Client: My target is an SRR1-like domain-containing protein from Culicinae mosquitoes, and I have an 86-residue minibinder for it.

Target: MSNTEPSPSSADGFISVCRAKGKRRGQKASERKVHSKSEPVGTEERASAEFVPVFRRIAEAECDLQESSFFTGAIEKILPVLKQGHIREIVCLGLGKLAECNISRYQLAFVRCLQRRLALEKVQYFDPVFTSREKEILRQLDGIVLEENLEGKYAAKQNTLFYLPHCPKQISNNLLWKNWNLDKLGRIYLICNSFEQIITNSPERFLQNNAHYILQIAKNTVEVPIENNFKYTDIFNDTSFHYFNTTLLQSKGSSFWEATEPNYTVEDLELITKTKSLHLTGNGLKNAAKIAD

Starting design: DDDDDYRVLQVKPYPYGDDEESRRYGRRIRELVRELDRIDDPGSREYRRLAAEWYRVRRLGEYYIFYVRDRRGRIYPVIYDPRRRR

In silico complex, binder last:
């Protein structure tokens, strides 16, 4: 079991507690002096020094993945399909806080290693929680940071890999809704939480109301599980590669293709929209702990 | 209460790893799903009772990272671990 940074702190040891209240001692220390920084110096040397530990950790995560049987095994299953699909772009949603969270850095490292194997110049990123810090980190890594929160409702104008690491099921469901026709579904390749698990772990009536398009596409989905055998078991767990059998979809009648924008219930803890947010009361927070930096 | 009101901007569900506790909750979840899917009337007392149990046990199959904004506008991650609830 992994005991590296960020090490578990509040519960069963899965995620370190991060405190946002300026108790980021490492960040302040990195601002004081980072040796060997050779970038042109303006008045922002402290800002550049602040990022050096983050870039080092991202590079370490990429190296760890490249050397792992986990990444080799995942690529053997995924890469041939993506190459046959002629992927033109990657859209990556929901990475979270790159400077604070080791899970976020490894999930970024995964998509960057995959980007290199596909020889794609750019990856597009979005998360509503990105601050200027995450945006700057991603731009220095030649990423494109999308600015609008579409809640996963991205039209696939070309063959696209969508990477949604541990995103709520509603994001995948919204993506499917937005692209609910034969041509657009054929453009979509999707790495996200397992559709099979969502379906087998939820009553059908719940799925009809909260994951309708996932439920509707299930029998026409090719799902390739990504084996969770990396040294950290909480980074890539419950993750599958999905794409859709357009030959089978050709047989669907017109009623299958009738689509209504999803309207979710508020009782699902995964549900966050631009117009509807969960409010956590003091009682709801008794089991929550801030993640330490 | 209003002093503790946090707006959740984003949530990331993380399924627990493959330990015995997680497998036990997973088996119970799938049992409940099979029972719920066999009941024709979702308004029945039996269905409502089983659905309430499914909601409770389902939450024990994963934890969440919430990204919250407090009243001062600060955004930070918090862990919500349902297995640590009283």
């Amino acid at each position: 079991m992994s005991n590296t940074e960020p090490s578990p702190s509040s519960a069963d040891g899965f995620i370190s507690v991060c405190r946002a209240k300026g108790k980021r001692r490492g960040q302040k220390a990195s601002e004081r002096k980072v040796h060997s920084k050779s970038e042109p110096v303006g008045t922002e040397e402290r800002a550049s020094a602040e990022f050096v530990p983050v870039f080092r950790r991202i590079a370490e995560a990429e190296c760890d993945l490249q050397e792992s049987s986990f990444f080799t095994g995942a690529i053997e299953k995924i890469l041939p399909v993506l190459k046959q699909g002629h992927i033109r772009e990657i859209v990556c949603l929901g990475l979270g806080k790159l400077a604070e969270c080791n899970i976020s850095r490894y999930q970024l490292a995964f998509v960057r290693c995959l980007q290199r194997r596909l020889a794609l110049e750019k990856v597009q990123y979005f998360d509503p929680v990105f601050t200027s810090r995450e945006k700057e980190i991603l731009r220095q890594l030649d990423g494109i940071v999308l600015e609008e929160n579409l809640e996963g409702k991205y039209a696939a104008k070309q063959n696209t890999l969508f990477y949604l690491p541990h995103c709520p099921k509603q994001i995948s469901n919204n993506l499917l809704w937005k692209n609910w026709n034969l041509d657009k579904l054929g453009r979509i390749y999707l790495i996200c939480n397992s559709f099979e698990q969502i379906i087998t772990n939820s009553p059908e009536r719940f799925l009809q109301n909260n994951a309708h398009y996932i439920l509707q596409i299930a029998k026409n989905t090719v799902e390739v599980p990504i084996e969770n055998n990396f040294k950290y078991t909480d980074i890539f767990n419950d993750t599958s590669f999905h794409y859709f059998n357009t030959t089978l979809l050709q047989s669907k009648g017109s009623s299958f293709w009738e689509a209504t924008e999803p309207n979710y219930t508020v009782e699902d803890l995964e549900l966050i929209t631009k117009t509807k947010s969960l409010h956590l009361t003091g009682n709801g927070l008794k089991n929550a702990a801030k993640i330490a930096d | 209460d209003d002093d503790d009101d946090y707006r959740v901007l984003q949530v990331k569900p993380y399924p627990y790893g493959d330990d015995e506790e997680s497998r036990r909750y997973g088996r119970r979840i799938r049992e409940l799903v099979r029972e719920l899917d066999r009941i024709d009337d979702p308004g029945s007392r039996e269905y409502r009772r089983l659905a309430a149990e499914w909601y409770r046990v389902r939450r024990l199959g994963e934890y969440y990272i919430f990204y919250v904004r407090d009243r001062r506008g600060r955004i930070y991650p918090v862990i919500y671990d349902p297995r640590r609830r009283r």

How does it sit?

Consultant: The structures and binding effects here all come from prediction, so treat them as informed guesses, not measurements. The binder's first strand runs past target L278, I272 and H166, with binder K12 hydrogen-bonding to the target backbone. Its two helices meet target residues N201 to F206, and its other strands reach target L269, V129 and I15. I compare each design with the template, meaning the best so far.

Client: Take Y55E/R85D. Binder Y55 rests against target F206, while binder R85 has no stable partner. My colleague expects weaker binding than the template's. Is that so?

Consultant: No, predicted binding is comparable, so the template stays. The pose shifts, E55 only grazes target E267, and D85 hydrogen-bonds to target N287. Either the loss and gain offset each other, or neither matters much.

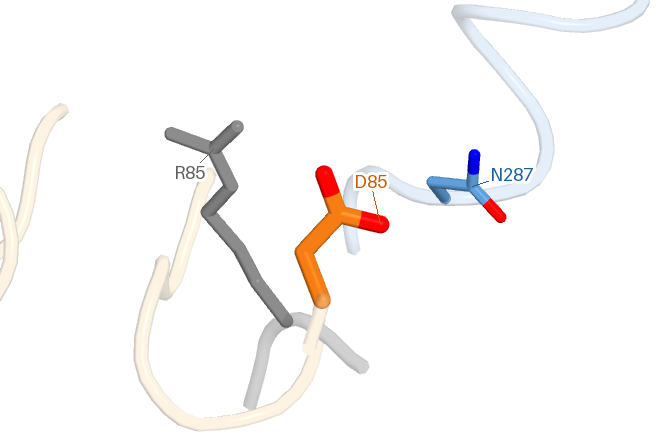
R85D beside target N287, with the old side chain gray, the new one orange and the target blue. Throughout, dashed lines are the polar contacts of just the one model drawn; the description keeps to bonds found in a majority of the models.

Client: In R7K/Y80R, binder R7 has no lasting contact and binder Y80 lies against target A288. Is this expected to enhance or reduce affinity?

Consultant: It is expected to do neither. K7 also finds no partner, and R80 settles against target F14 in a shifted pose. Arginine's long stem may stand in for the ring.

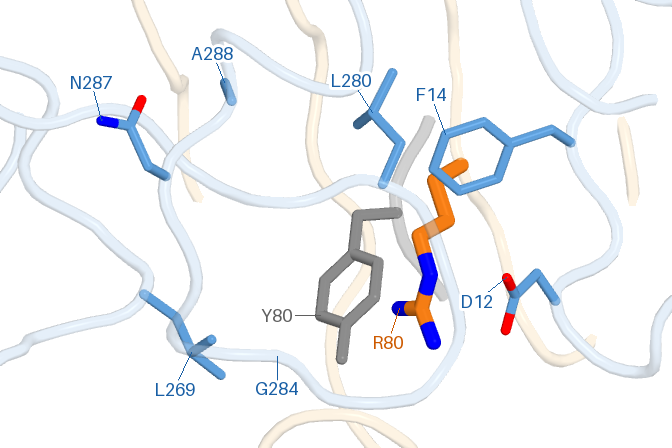
Y80R among target D12, F14, L269, L280, G284, N287 and A288.

Client: Would D5N/P77V make the binder better? Binder D5 hydrogen-bonds to target H279, and binder P77, in the third strand, makes no steady contact.

Consultant: Probably not; it looks far worse, with no reliable pose predicted. Losing the charge might weaken the bond to histidine, or proline might be shaping its strand. I cannot separate the two.

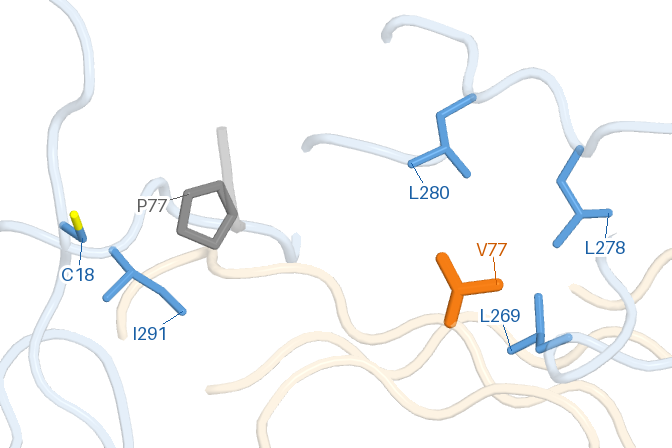
P77V laid onto the template's pose, with target C18, L269, L278, L280 and I291.

Client: Binder L9 brushes target P128, V129 and I272, and binder L36, in the first helix, sits on target P203. Is binding better with L9I/L36N?

Consultant: No, it is predicted to be much worse, and the binder cannot be placed with confidence. Polar asparagine is a plausible misfit against proline's nonpolar ring, though the branching of I9 could also contribute.

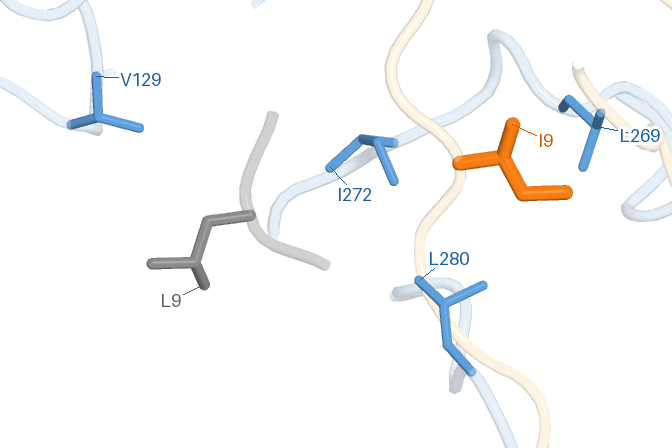
L9I laid onto the template's pose, with target V129, L269, I272 and L280.

Client: Does D40N/D81K disrupt association? Both are binder loop positions: D40 hydrogen-bonds through its backbone to target R205, and D81 has no regular partner.

Consultant: No, predicted association is essentially unaffected. The pose shifts, but N40 keeps the bond, which uses atoms both residues share. K81 merely skims target V17.

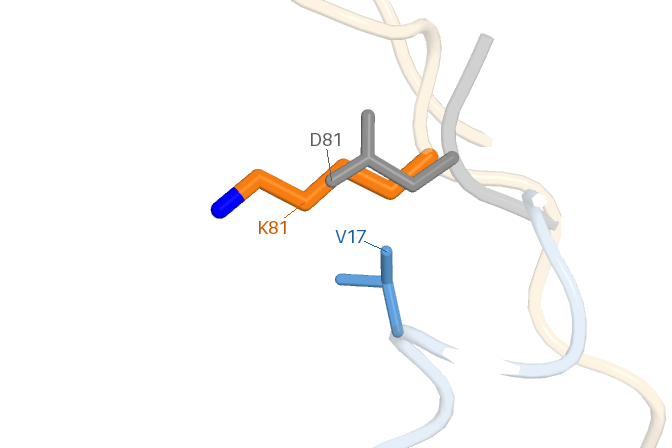
D81K near target V17, with the old binder laid onto the new pose.

Client: In W54Y/R84D, binder W54 in the second helix bonds to the backbone of target N201 and covers target S202, P203 and F206. Binder R84 holds nothing steadily. My colleague thinks this binds more poorly. Do you agree?

Consultant: Yes, the prediction sides with your colleague. Y54 keeps those contacts except S202, and D84 grazes target K21. The pose shifts, parting binder V11 from target I272, binder P15 from target N237, and binder R58 from its salt bridge with target D268. The smaller ring may seat the binder less well, but neither swap is isolated.

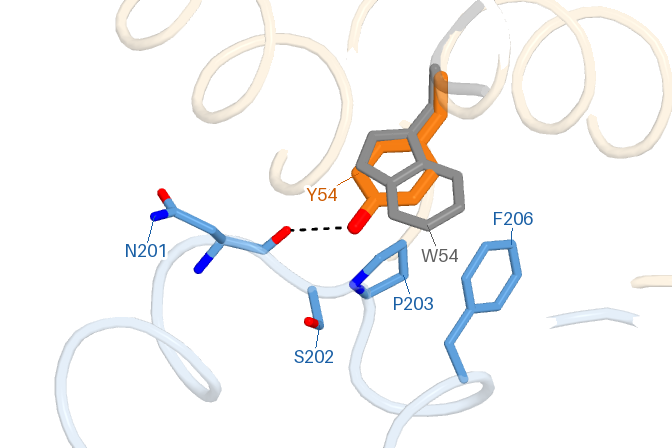
W54Y with target N201, S202, P203 and F206, the old binder laid onto the new pose.

Client: Binder V11 nestles against target E270 and I272, and binder I29 against target N201. Should V11E/I29Y enhance or reduce affinity?

Consultant: It is expected to reduce it sharply, and no trustworthy pose emerges. Glutamate would put a negative charge beside target E270, while tyrosine may be too bulky for position 29. Either could be responsible.

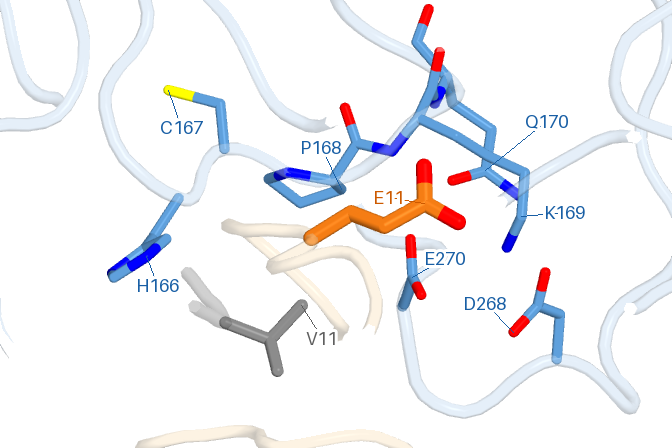
V11E laid onto the template's pose, with target H166, C167, P168, K169, Q170, D268 and E270.

Client: Would K12P/Y80V help? Binder K12 lies along target G94 and H166, hydrogen-bonding to target Q107 and the backbones of G94 and P165. Binder Y80 touches target A288.

Consultant: Probably not; it looks far worse. The binder takes a different pose, where neither new residue holds a contact. Proline lacks lysine's reach and donor groups, and disturbs strands. Since position 80 accepts arginine, I suspect K12P, although valine there is not cleared.

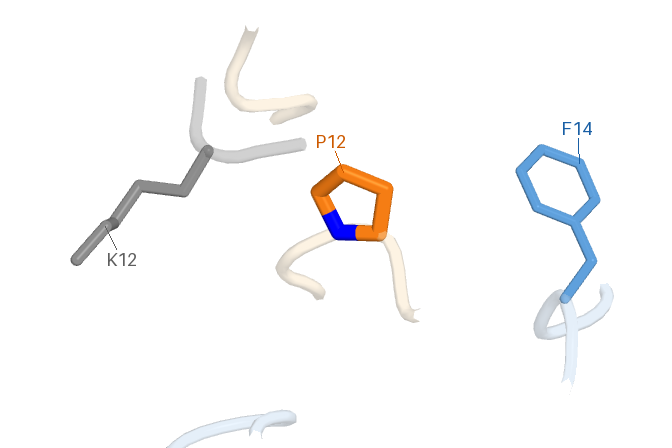
K12P with target F14, the old binder laid onto the new pose.

Client: Is binding better with R7Q/V78L? Binder R7 has no fixed partner, and binder V78 leans on target A288.

Consultant: No, it is predicted to be about the same. Q7 meets target S277 and L78 meets target L285. As the pose shifts, binder Y47 reaches target R205 and binder Y80 reaches target A289. The contacts don't explain why this brings no gain.

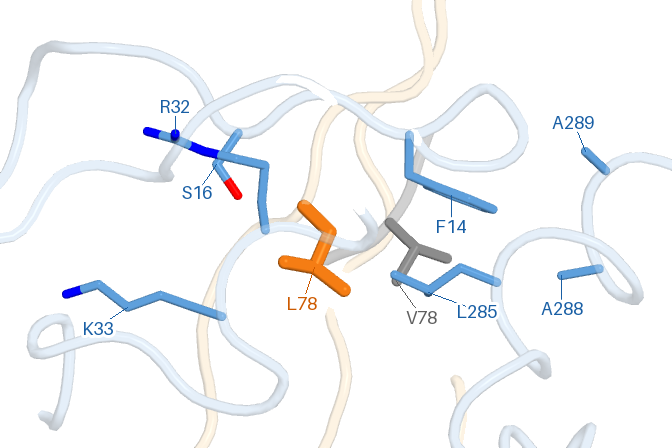
V78L among target F14, S16, R32, K33, L285, A288 and A289.

Client: Binder P77 has no steady contact, and binder R86, at the chain's end, just brushes target N287. Does P77Q/R86P disrupt association?

Consultant: Yes, severely, by prediction, leaving no dependable pose. Lost contacts hardly explain that. Both designs replacing P77 fare badly, suggesting that its rigid ring shapes the binder, though each carries another swap.

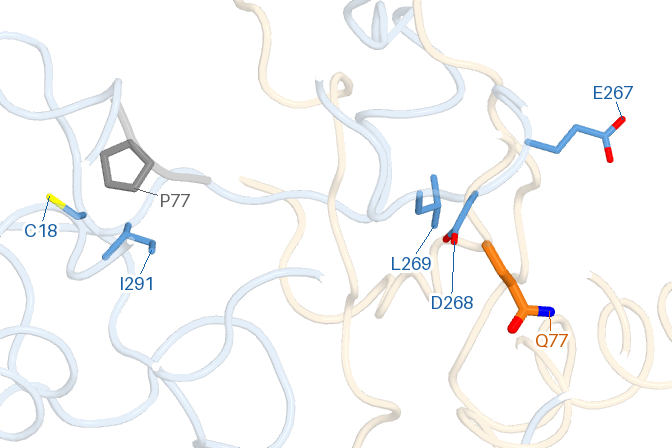
P77Q laid onto the template's pose, with target C18, E267, D268, L269 and I291.

Client: For L36I/I79T, binder L36 rests on target P203 and binder I79 on target I15. My colleague expects poorer binding. What is your opinion?

Consultant: Predicted binding is comparable, so the starting design remains the template. I36 still covers P203, while T79 only skims target G13 and F14. The shifted pose brings binder D37 against target P203 and binder F66 against target L269. Isoleucine apparently preserves the nonpolar surface of position 36.

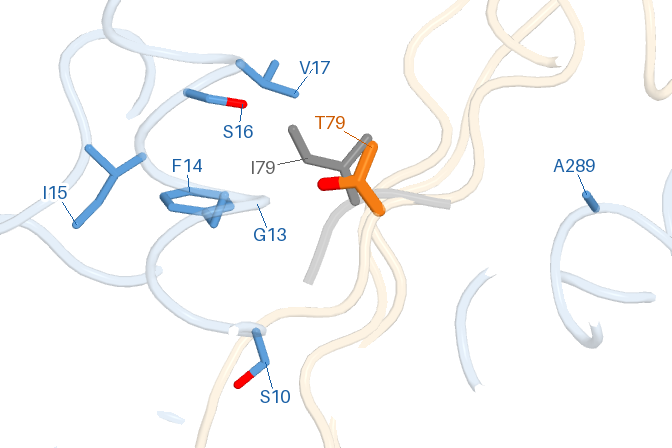
I79T among target S10, G13, F14, I15, S16, V17 and A289.

Client: What about G17Q/I29V? Binder G17 is in a loop with no stable contact, and binder I29 touches target N201. Enhancing or reducing?

Consultant: It is expected to be enhancing, and becomes the template. V29 still touches N201, and Q17 has no steady partner. The pose shifts so that binder Q10 hydrogen-bonds to target D127 and lies against target V129, while binder F66 meets target L269. A smaller residue at 29 or a less flexible loop may help the binder settle.

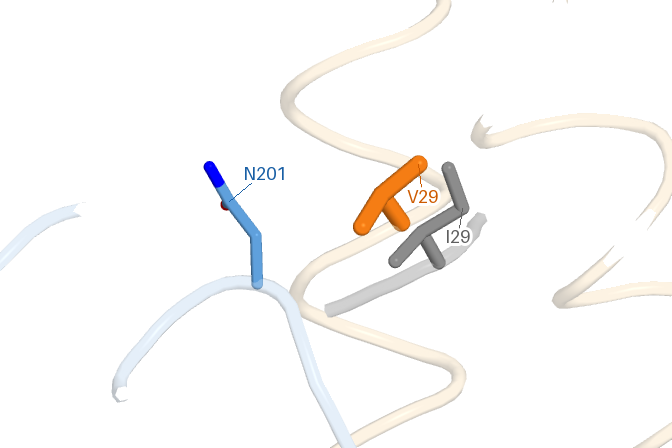
I29V beside target N201.

Client: On that template, would Y67P/R72V be an improvement? Binder Y67, in the second strand, lies against target V129, and binder R72 has no consistent contact.

Consultant: Probably not; it looks much worse. Neither new residue engages the target. The pose shifts, binder D4 and Y6 lose their backbone pairing with target L280 and L278, and binder D5 releases target H279. A proline within a strand could distort the sheet, which would explain such distant losses, but R72V may contribute.

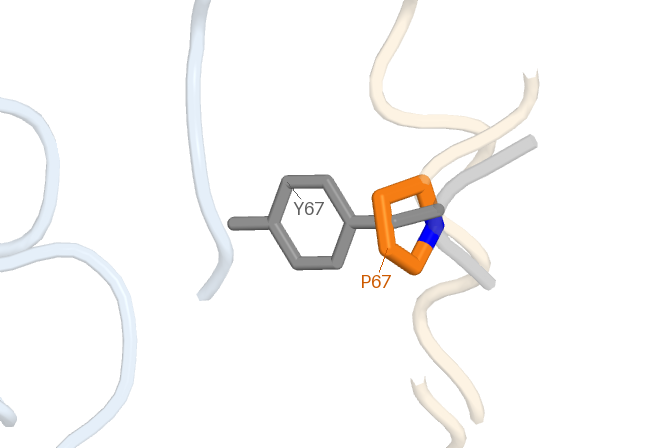
Y67P, with the old binder laid onto the new pose and no target residue near enough to draw.

Client: In the template, binder P13 only grazes target H166 and N193, and binder D18 has no steady partner. Is binding better with P13I/D18G?

Consultant: Yes, it is predicted to be better, so both swaps join the template. I13 pairs backbones with target H166, bonds through its backbone to target N193, and rests against target E270. Proline has no backbone NH, so replacing it plausibly allows that pairing. G18 makes no stable contact but may let its loop rearrange: binder Q17 now bonds to target N228 and touches target N237. Binder L9 also settles onto target V129.

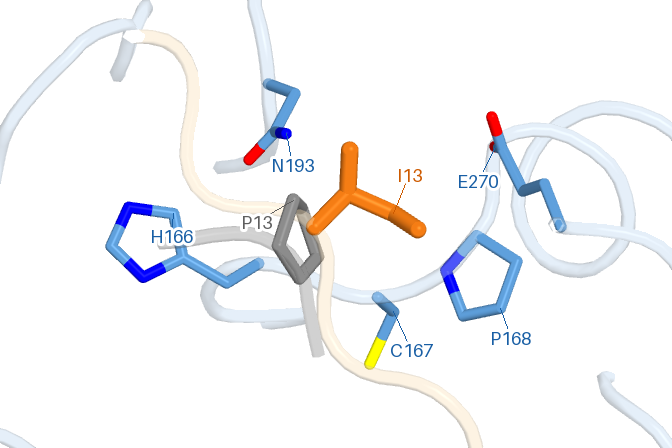
P13I among target H166, C167, P168, N193 and E270.

Client: Does F66Y/R86F disrupt association? Binder F66 sits against target L269 and L278, while binder R86 now has no lasting contact.

Consultant: Yes, predicted association is weaker. Y66 keeps both leucines and adds a hydrogen bond to the backbone of L269, and F86 finds no partner. But the pose shifts: binder L9 trades target V129 for P128, binder Y63 loses its bond to target D234, and binder I75 loses its bond to target K97. Accommodating the hydroxyl may cost more than it returns, though R86F is not excluded.

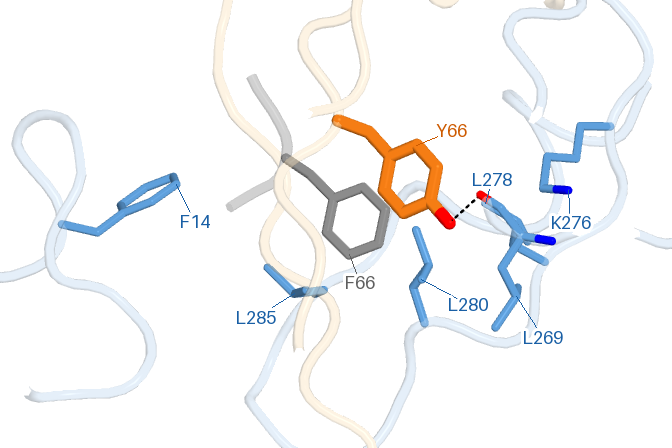
F66Y among target F14, L269, K276, L278, L280 and L285.

Client: Consider L36N/D37F. Binder L36 covers target P203, and binder D37 bonds to the backbone of target E204, close to its like charge. My colleague predicts poorer binding. Is that true?

Consultant: Yes, it is predicted to be far poorer, with no credible pose. Phenylalanine removes the charge conflict but cannot make the side-chain hydrogen bond. Both designs containing L36N fare badly while isoleucine is tolerated, which points to a need for nonpolar contact there, without proving it.

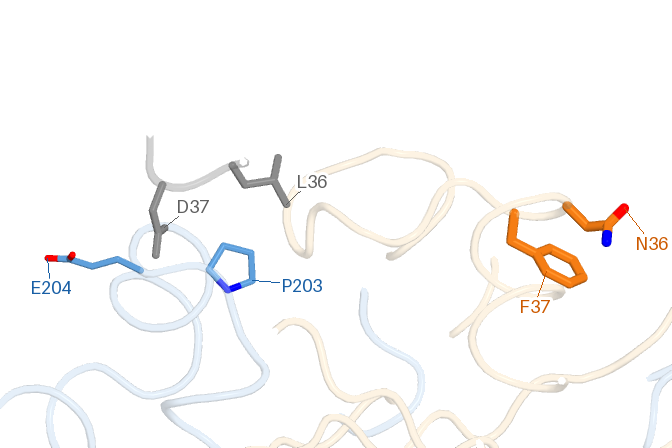
L36N/D37F laid onto the template's pose, with target P203 and E204.

Client: Which design is best overall?

Consultant: The one carrying P13I/G17Q/D18G/I29V. It is predicted to bind far better than the start, with a confidently modelled interface.

Final design: DDDDDYRVLQVKIYPYQGDEESRRYGRRVRELVRELDRIDDPGSREYRRLAAEWYRVRRLGEYYIFYVRDRRGRIYPVIYDPRRRR

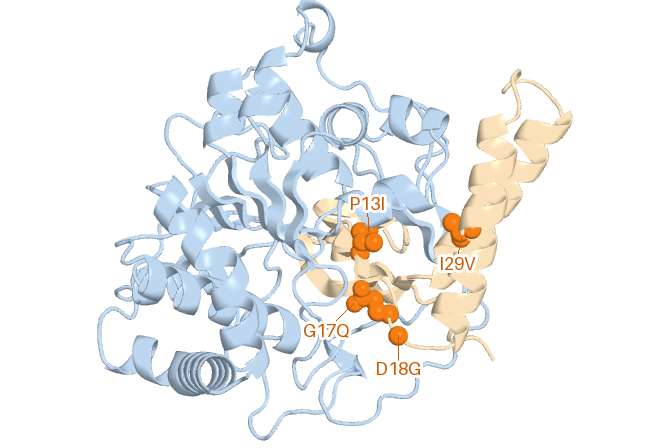
The final complex, with the target pale blue, the binder pale orange and the changed side chains as orange spheres.

Client: So what does this target want from a binder?

Consultant: The predictions favor backbone pairing, with binder residues 4, 6 and 8 along target L280, L278 and K276, and a non-proline residue at binder 13 opposite target H166. Nearby, they favor nonpolar binder V11 against target I272, and the long, charged binder K12 reaching the backbones of target G94 and P165. Binder Q17 adds a polar link to target N228.

Over target N201 to F206, they favor a compact aliphatic residue at binder 29, leucine or isoleucine at 36, and the broad ring of W54. On the binder's later strands, they favor F66 against the target's leucines, Y67 against target V129, and keeping P77.

They disfavor designs with proline at binder 12 or 67, an acid at 11, or asparagine at 36, while positions 7, 40, 78, 79, 81 and 85 look more forgiving. Because the swaps come in pairs, each preference at a single position remains an inference.